The target is Drosophila melanogaster histone-lysine N-methyltransferase trr, SET domain: NNVYLARSKIQGLGLYAARDIEKHTMIIEYIGEVIRTEVSEIREKQYESKNRGIYMFRLDEDRVVDATLSGGLARYINHSCNPNCVTEIVEVDRDVRIIIFAKRKIYRGEELSYDYK

The starting antibody Fv, numbered sequentially along each chain: VH: EVQLVQSGAEVKKPGSSVKVSCKASGGTFRYHIYSWVRQAPGQGLEWMGGIIPMEDFANYAQKFQGRVTITADESTSTAYMELSSLRSEDTAVYYCARSPSLASRHLDSWGQGTLVTVSS VL: NFMLTQPHSVSESPGKTVTISCTRSSGSIRIYYVYWYQQRPGSAPTTVIYRNNKRPSGVPDRFSGSIDSSSNSASLTISGLKTEDEADYYCQSYELFFLFLVFGGGTKLTVL

Folding the sequences together gives this model.
């Protein structure tokens, strides 16, 4: 309700603010399956062989969140070196959550972005 | 095997600022969260704020909002805490502490502490 | 915004068992991990319990942690109390959104 999907000014599809979003507001959760790095490498090859888009978020040296098949809209947020969003990773109730929130005030119609690293 | 080495003790006058450094060795700096925790003489531990260097994102306890600035320099693996408009009540030992991962809120490693004395 | 409340002090004799409580004022204790730190005078804190009930390597098994959802509290239990356990103990927890940590007020343990 706070975001919509449209053609990106950066690459492919992108996610946009549907209304003004104040600084430090939680926007969306990056949803996916937590897997080990070696599993992610195998899955990337499988996804590439099927000509499928790949959506993965690295947590650390050992773990990746694979949003390719069961992810939400957050997977469409594109990279920027001067982003308007940041991510926060937190362990809650034995689960890992990835939260995307506003780094600054974001005006309606702006494309959302965070630094992929 | 992570070590957090802080800058040395300081004596400051009221109204001035102090900037304490915390150099991390061992491990990969950007995969950790760094917190600053102070302890006034005879008092408990008080979280001041922290930084996620990978995101260049810092947040602060409400009590210190507006007076504290926490930064990080990935190239030197060093976190900084600057406290301005110092008062005698700011006399304390200032610790930096590290989480083991971006997901964890456990402070598993601590620096040696930096005594800051604010006196007239 | 929440608080963690600990008793100011506790005391007990060597060989006995002591329990230090840590009550969370809002948000469920079940959802957020609790960490316990020991601090001796002049030293930085060290972890005795992480993630509610786990011990770091080198911490004796007479240290244990638990949580109780009905009272929204965590507990640190030290059995077989030794004089070396005399220290200040702090609980710590956090919030889900935006980096934010909170310490309890601390508990001075005296071993008589």
């Amino acid at each position: 309700n706070n975001v919509y999907l449209a053609r990106s000014k950066i690459q492919g599809l992108g996610l946009y603010a549907a209304r003004d979003i104040e600084k430090h507001t939680m926007i969306i959760e990056y949803i996916g399956e937590v897997i080990r790095t070696e599993v992610s490498e195998i899955r990337e090859k499988q996804y590439e062989s099927k000509n499928r888009g790949i959506y993965m978020f690295r947590l650390d040296e050992d773990r990746v969140v694979d949003a390719t098949l069961s992810g939400g809209l957050a997977r469409y947020i594109n990279h920027s070196c001067n982003p308007n969003c940041v991510t926060e990773i937190v362990e809650v109730d034995r689960d890992v959550r990835i939260i995307i929130f506003a780094k600054r005030k974001i005006y309606r119609g702006e494309e959302l972005s965070y630094d992929y690293k | 095997e992570v070590q957090l080495v802080q800058s040395g003790a300081e004596v400051k006058k009221p109204g001035s600022s102090v900037k304490v450094s915390c150099k991390a060795s061992g491990g990969t700096f950007r995969y950790h969260i760094y917190s600053w925790v102070r302890q006034a003489p005879g008092q408990g531990l008080e979280w001041m704020g922290g930084i996620i260097p990978m995101e260049d994102f810092a947040n602060y306890a409400q009590k210190f909002q507006g007076r504290v600035t926490i930064t990080a320099d990935e190239s030197t693996s060093t976190a900084y805490m600057e406290l301005s408009s110092l008062r005698s009540e700011d006399t304390a030992v200032y610790y930096c502490a590290r989480s083991p991962s971006l997901a964890s809120r456990h402070l598993d490693s601590w620096g040696q502490g930096t005594l800051v004395t604010v006196s007239s | 915004n929440f608080m963690l409340t600990q008793p100011h002090s506790v005391s007990e004799s060597p060989g006995k068992t002591v329990t230090i409580s840590c009550t969370r004022s809002s948000g469920s204790i079940r959802i957020y991990y609790v960490y316990w730190y020991q601090q001796r005078p002049g030293s930085a804190p060290t972890t005795v319990i992480y993630r509610n009930n786990k011990r770091p390597s080198g911490v004796p098994d007479r240290f244990s942690g638990s949580i109780d959802s009905s009272s929204n509290s965590a507990s640190l239990t030290i059995s077989g109390l030794k004089t070396e356990d005399e220290a200040d103990y702090y609980c710590q927890s956090y919030e889900l959104f935006f980096l934010f940590l909170v310490f309890g007020g601390g508990t001075k343990l005296t071993v008589l």

Every structure and binding outcome here is computed rather than measured.

## Round 1: heavy 57 and 105

The heavy Phe57Ser, heavy Arg105Trp form is predicted to grip the target far less tightly than the start, which remains our baseline. Heavy Arg105 normally forms a salt bridge with target Glu88, hydrogen-bonds to the Ile89 backbone and leans on Val90, while heavy Phe57 covers target His24 and Phe101. The variant cannot be placed reliably, but losing either the charge or the phenyl ring could be costly.

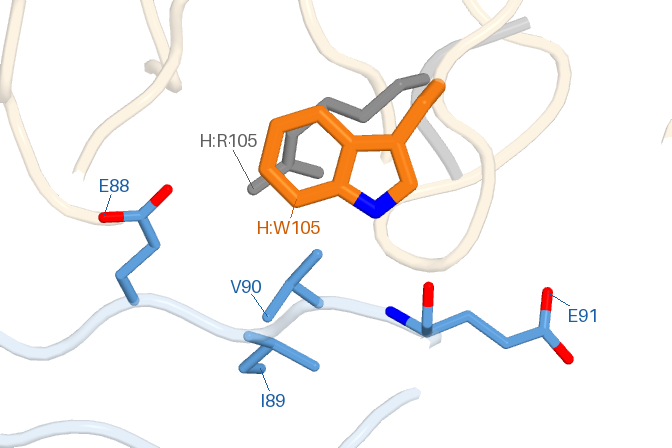
Heavy Arg105Trp overlaid on the baseline pose, with the old side chain gray, the new one orange and target Glu88 to Glu91 blue. Each close-up shows one of several predicted models, with close polar atoms joined by dashes; a bond that most other predictions lack is treated as absent in the text.

## Round 2: heavy 105 and light 94

For the heavy Arg105Tyr, light Tyr94Arg variant, predicted affinity falls sharply, with no dependable binding geometry. In the baseline, light Tyr94 rests on target Val90 and hydrogen-bonds to the Glu91 backbone. The binder still has an arginine and a tyrosine, so their placement seems to matter more than net charge.

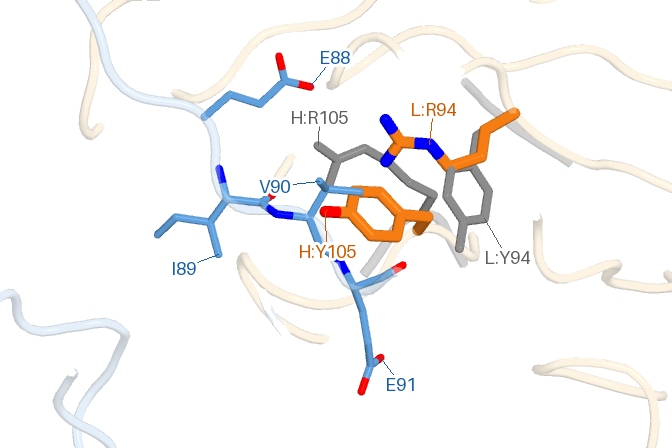
Heavy Arg105Tyr and light Tyr94Arg superimposed on the baseline, beside target Glu88 to Glu91.

## Round 3: heavy 105 and light 98

If we introduce heavy Arg105Ile and light Phe98His, we see much looser predicted binding. Isoleucine cannot pair with target Glu88, and histidine is more polar than the phenylalanine lying against target His24 and Phe101. With no trustworthy model of the complex, either remains a plausible cause.

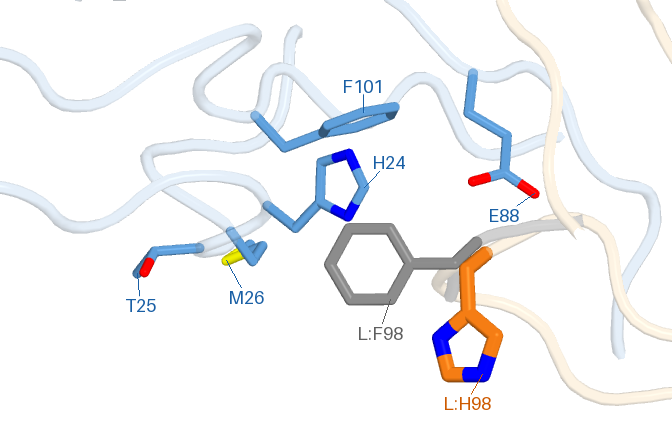
Light Phe98His laid onto the baseline pose, near target His24, Glu88 and Phe101.

## Round 4: heavy 102 and light 96

The heavy Leu102Pro, light Leu96Ile form is expected to hold the target far less tightly, and its position is uncertain. The original leucines make hydrophobic contacts, heavy Leu102 with target Ile89 and light Leu96 with target Val92. Both replacements are also nonpolar, so those contacts alone do not explain the drop.

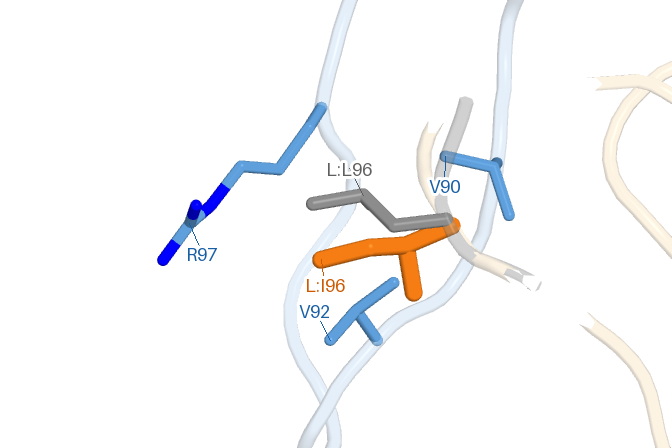
Light Leu96Ile overlaid on the baseline, with target Val90, Val92 and Arg97.

## Round 5: heavy 102 and light 51

For heavy Leu102Gly with light Arg51Tyr, computed affinity drops steeply, and no convincing complex emerges. Glycine removes the side chain that meets target Ile89, and tyrosine cannot reproduce the salt bridge from light Arg51 to target Glu91. Either loss could contribute.

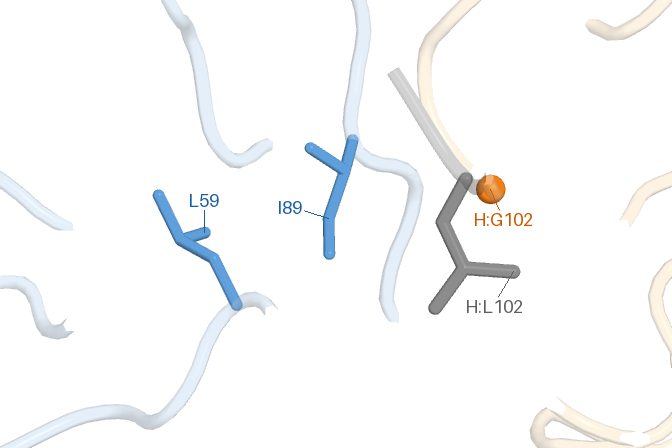
Heavy Leu102Gly placed on the baseline pose, next to target Leu59 and Ile89.

## Round 6: heavy 56 and light 33

With heavy Asp56Glu and light Tyr33Glu, we see far looser modelled binding and no settled orientation. Heavy Asp56 has no consistent target contact, whereas light Tyr33 lies against target Glu91. Putting an acid beside that acid is the likelier problem, though the mutations are not tested separately.

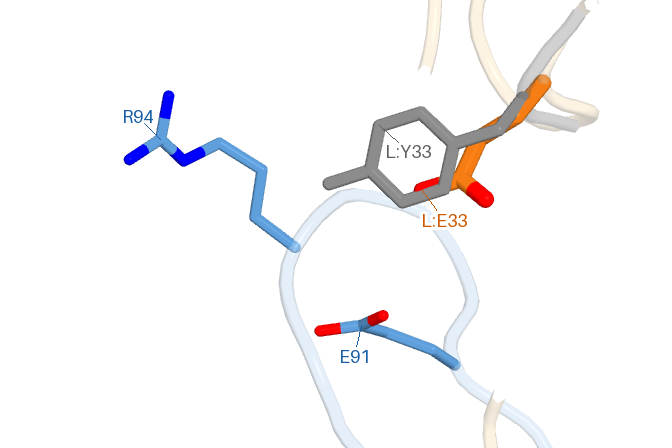
Light Tyr33Glu superimposed on the baseline, with target Glu91 and Arg94.

## Round 7: heavy 55 and 102

The heavy Glu55Tyr, heavy Leu102Pro form is predicted to grip more tightly and becomes the baseline. Heavy 55 trades hydrogen bonds to target Thr87 for packing against target Phe57 and Ile89, while the proline keeps the Ile89 contact. Heavy Phe57 moves from target His24 and Phe101 to Val86, and light Phe97 leaves target Ile99. The new packing may outweigh the losses. Proline, also present in round 4, is evidently tolerated in this combination.

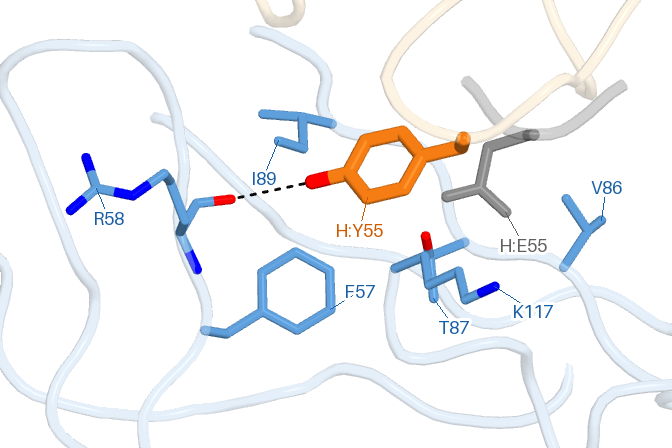
Heavy Glu55Tyr among target Phe57, Val86, Thr87, Ile89 and Lys117.

## Round 8: heavy 105 and light 97

For the heavy Arg105Gly, light Phe97Leu variant, predicted affinity falls far below the new baseline, without a reliable placement. Light Phe97 only grazes target Glu88 and Phe101 in this baseline, so suspicion rests mainly on losing the arginine's salt bridge, hydrogen bond and packing.

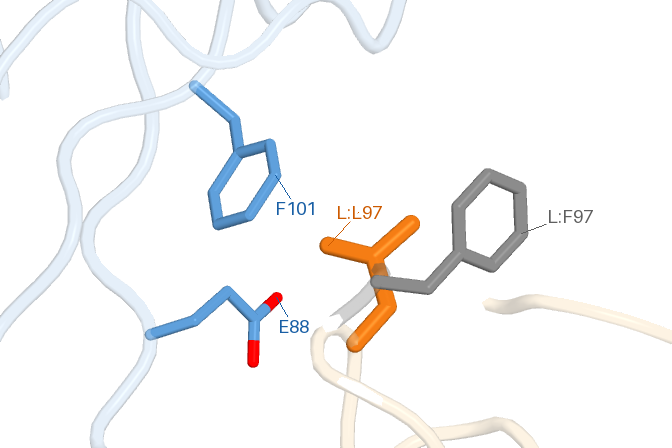
Light Phe97Leu beside target Glu88 and Phe101.

## Round 9: heavy 57 and 104

If we introduce heavy Phe57Arg and heavy Ser104Phe, predicted binding loosens greatly. A charge replaces the ring on target Val86, and a bulky ring replaces a serine that just reaches target Glu91. Lost packing or crowding could be responsible, but the modelled complex is too uncertain to tell.

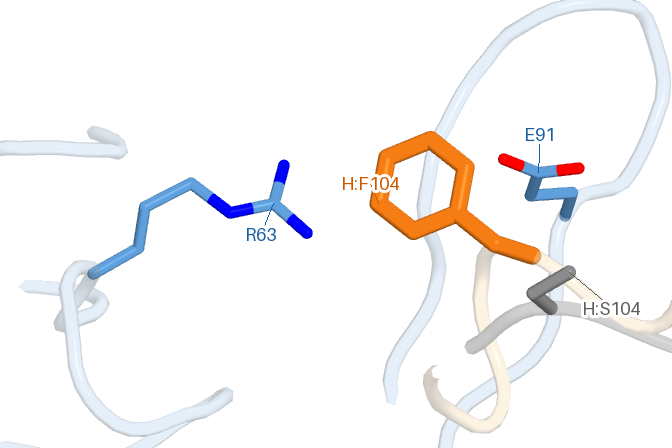
Heavy Ser104Phe laid onto the baseline pose, near target Arg63 and Glu91.

## Round 10: heavy 103 and light 94

The heavy Ala103Leu, light Tyr94Phe form is computed to grip far less tightly. Leucine keeps alanine's packing on target Ile89, Val90 and Val96 and its backbone bond to Glu91, and also reaches Leu59. Phenylalanine keeps target Val90 and adds Val92, but loses the hydrogen bond to the Glu91 backbone. Other light-chain contacts appear at target Arg94, Arg97 and Ile99. Extra contacts are no guarantee, then: the missing hydroxyl or strain around the leucine may outweigh them.

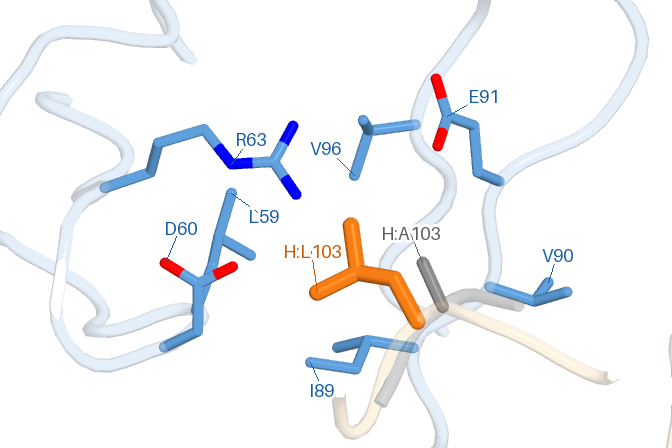
Heavy Ala103Leu with target Leu59, Ile89, Val90, Glu91 and Val96.

## Round 11: heavy 102 and light 99

For the heavy Pro102Leu, light Leu99Gly variant, predicted affinity rises, and both mutations enter the baseline. The restored leucine sits on target Ile89, as proline did. Light 99 gives up its backbone hydrogen bond to target Glu88, but light Phe98 gains one and packs there, leaving target His24. Light Leu96 adds target Val90. Glycine's flexibility may let light CDR3 resettle, although its effect is not isolated.

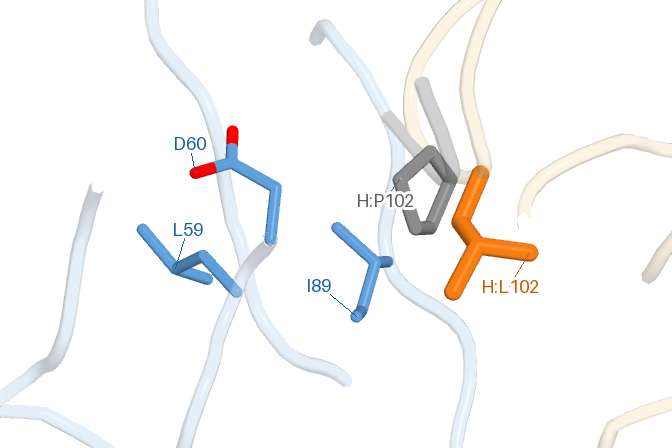
Heavy Pro102Leu near target Leu59, Asp60 and Ile89.

## Round 12: heavy 55 and light 97

With heavy Tyr55Phe and light Phe97Gly, we see roughly steady predicted binding, and the baseline stands. Heavy Tyr55 by now rests on target Lys117; phenylalanine meets Val86 and Thr87 instead. Light 97 loses its packing against target His24 and Phe101 but keeps its backbone bond to Glu88. Light Tyr33 also leaves target Arg94. New backbone bonds, from heavy Thr28 to target Glu61 and heavy Leu102 to target Leu59, may compensate.

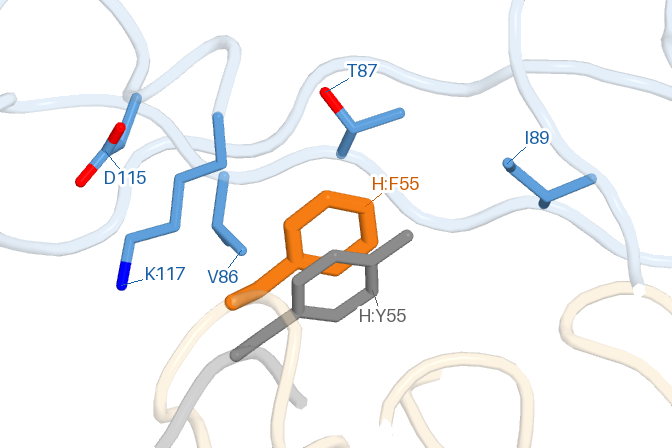
Heavy Tyr55Phe beside target Val86, Thr87 and Lys117.

## Round 13: heavy 54 and light 97

The heavy Met54Ile, light Phe97Gly form is predicted to grip about as tightly, and is not carried forward. Either residue at heavy 54 only brushes target Lys117. Light Gly97 again keeps the backbone bond to target Glu88, while heavy Phe57 picks up target His24, perhaps covering for the missing ring.

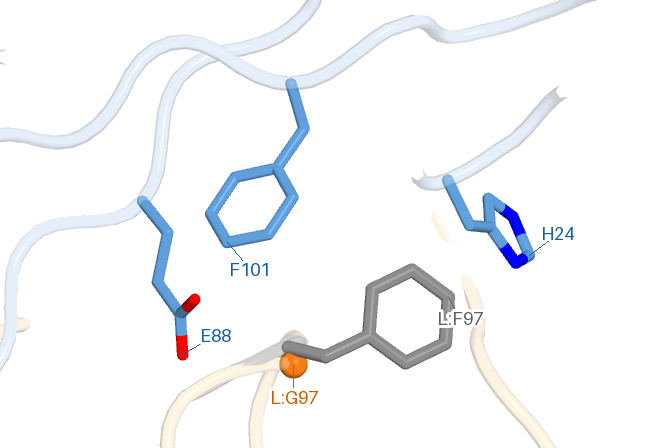
Light Phe97Gly with target His24, Glu88 and Phe101.

## Round 14: heavy 104 and light 32

For heavy Ser104Asn with light Tyr32His, expected affinity falls steeply, and the binder finds no credible position. Histidine may replace tyrosine poorly against target Val92. Heavy Ser104, skimming target Glu91, may also have little room to grow, which would fit round 9.

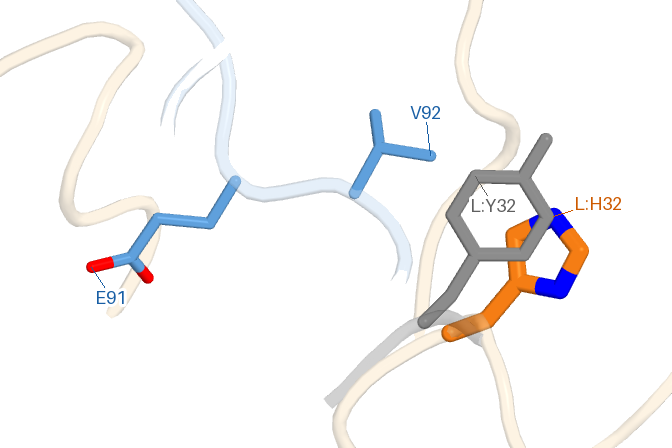
Light Tyr32His overlaid on the baseline, beside target Glu91 and Val92.

## Round 15: heavy 52 and 55

If we introduce heavy Ile52Asp and heavy Tyr55Glu, we see tighter predicted binding, and both are kept. Heavy 55 leaves target Lys117 to lie against Val86 and Thr87, regaining a hydrogen bond to the latter. Heavy 52, previously without a stable contact, just reaches target Thr87, and heavy Phe57 adds target His24. Since the opposite mutation at heavy 55 accompanies a gain in round 7, the preference there may depend on its surroundings.

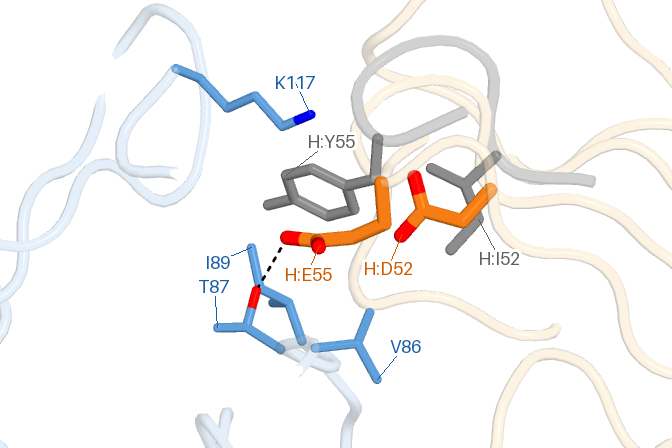
Heavy Tyr55Glu and Ile52Asp with target Val86, Thr87, Ile89 and Lys117.

## What the target wants

The round 15 design ranks best, with predicted binding far above the start, from which it differs only by heavy Ile52Asp and light Leu99Gly: VH: EVQLVQSGAEVKKPGSSVKVSCKASGGTFRYHIYSWVRQAPGQGLEWMGGIDPMEDFANYAQKFQGRVTITADESTSTAYMELSSLRSEDTAVYYCARSPSLASRHLDSWGQGTLVTVSS VL: NFMLTQPHSVSESPGKTVTISCTRSSGSIRIYYVYWYQQRPGSAPTTVIYRNNKRPSGVPDRFSGSIDSSSNSASLTISGLKTEDEADYYCQSYELFFGFLVFGGGTKLTVL

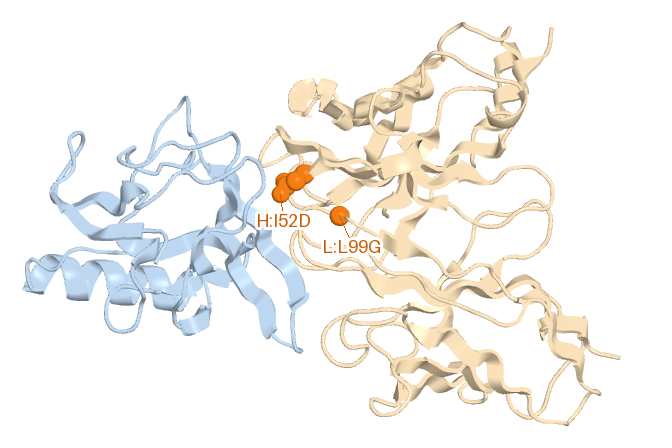
The final complex, target pale blue and binder pale orange, with side chains that differ from the start as orange spheres.

The predictions favor a binder that follows the target strand from Val86 to Val92, pairing with its acids and covering its hydrophobic side chains. That means arginines at heavy 105 and light 51 for target Glu88 and Glu91, with a small heavy Ala103 and a hydroxyl-bearing light Tyr94 bonding to the Glu91 backbone. Nonpolar packing comes from heavy Phe57 and Leu102 and light Leu96 and Phe98. At the ends, heavy Glu55 bonds to target Thr87, and light Arg30 pairs with target Asp93.

They also favor glycine at light 99 and aspartate at heavy 52 in the combinations tried, and allow some latitude at heavy 54, heavy 55 and light 97. Although paired mutations leave individual blame uncertain, they argue against replacing heavy Arg105 or light Tyr94, enlarging heavy 103 or 104, making heavy 57 polar, or placing an acid beside target Glu91.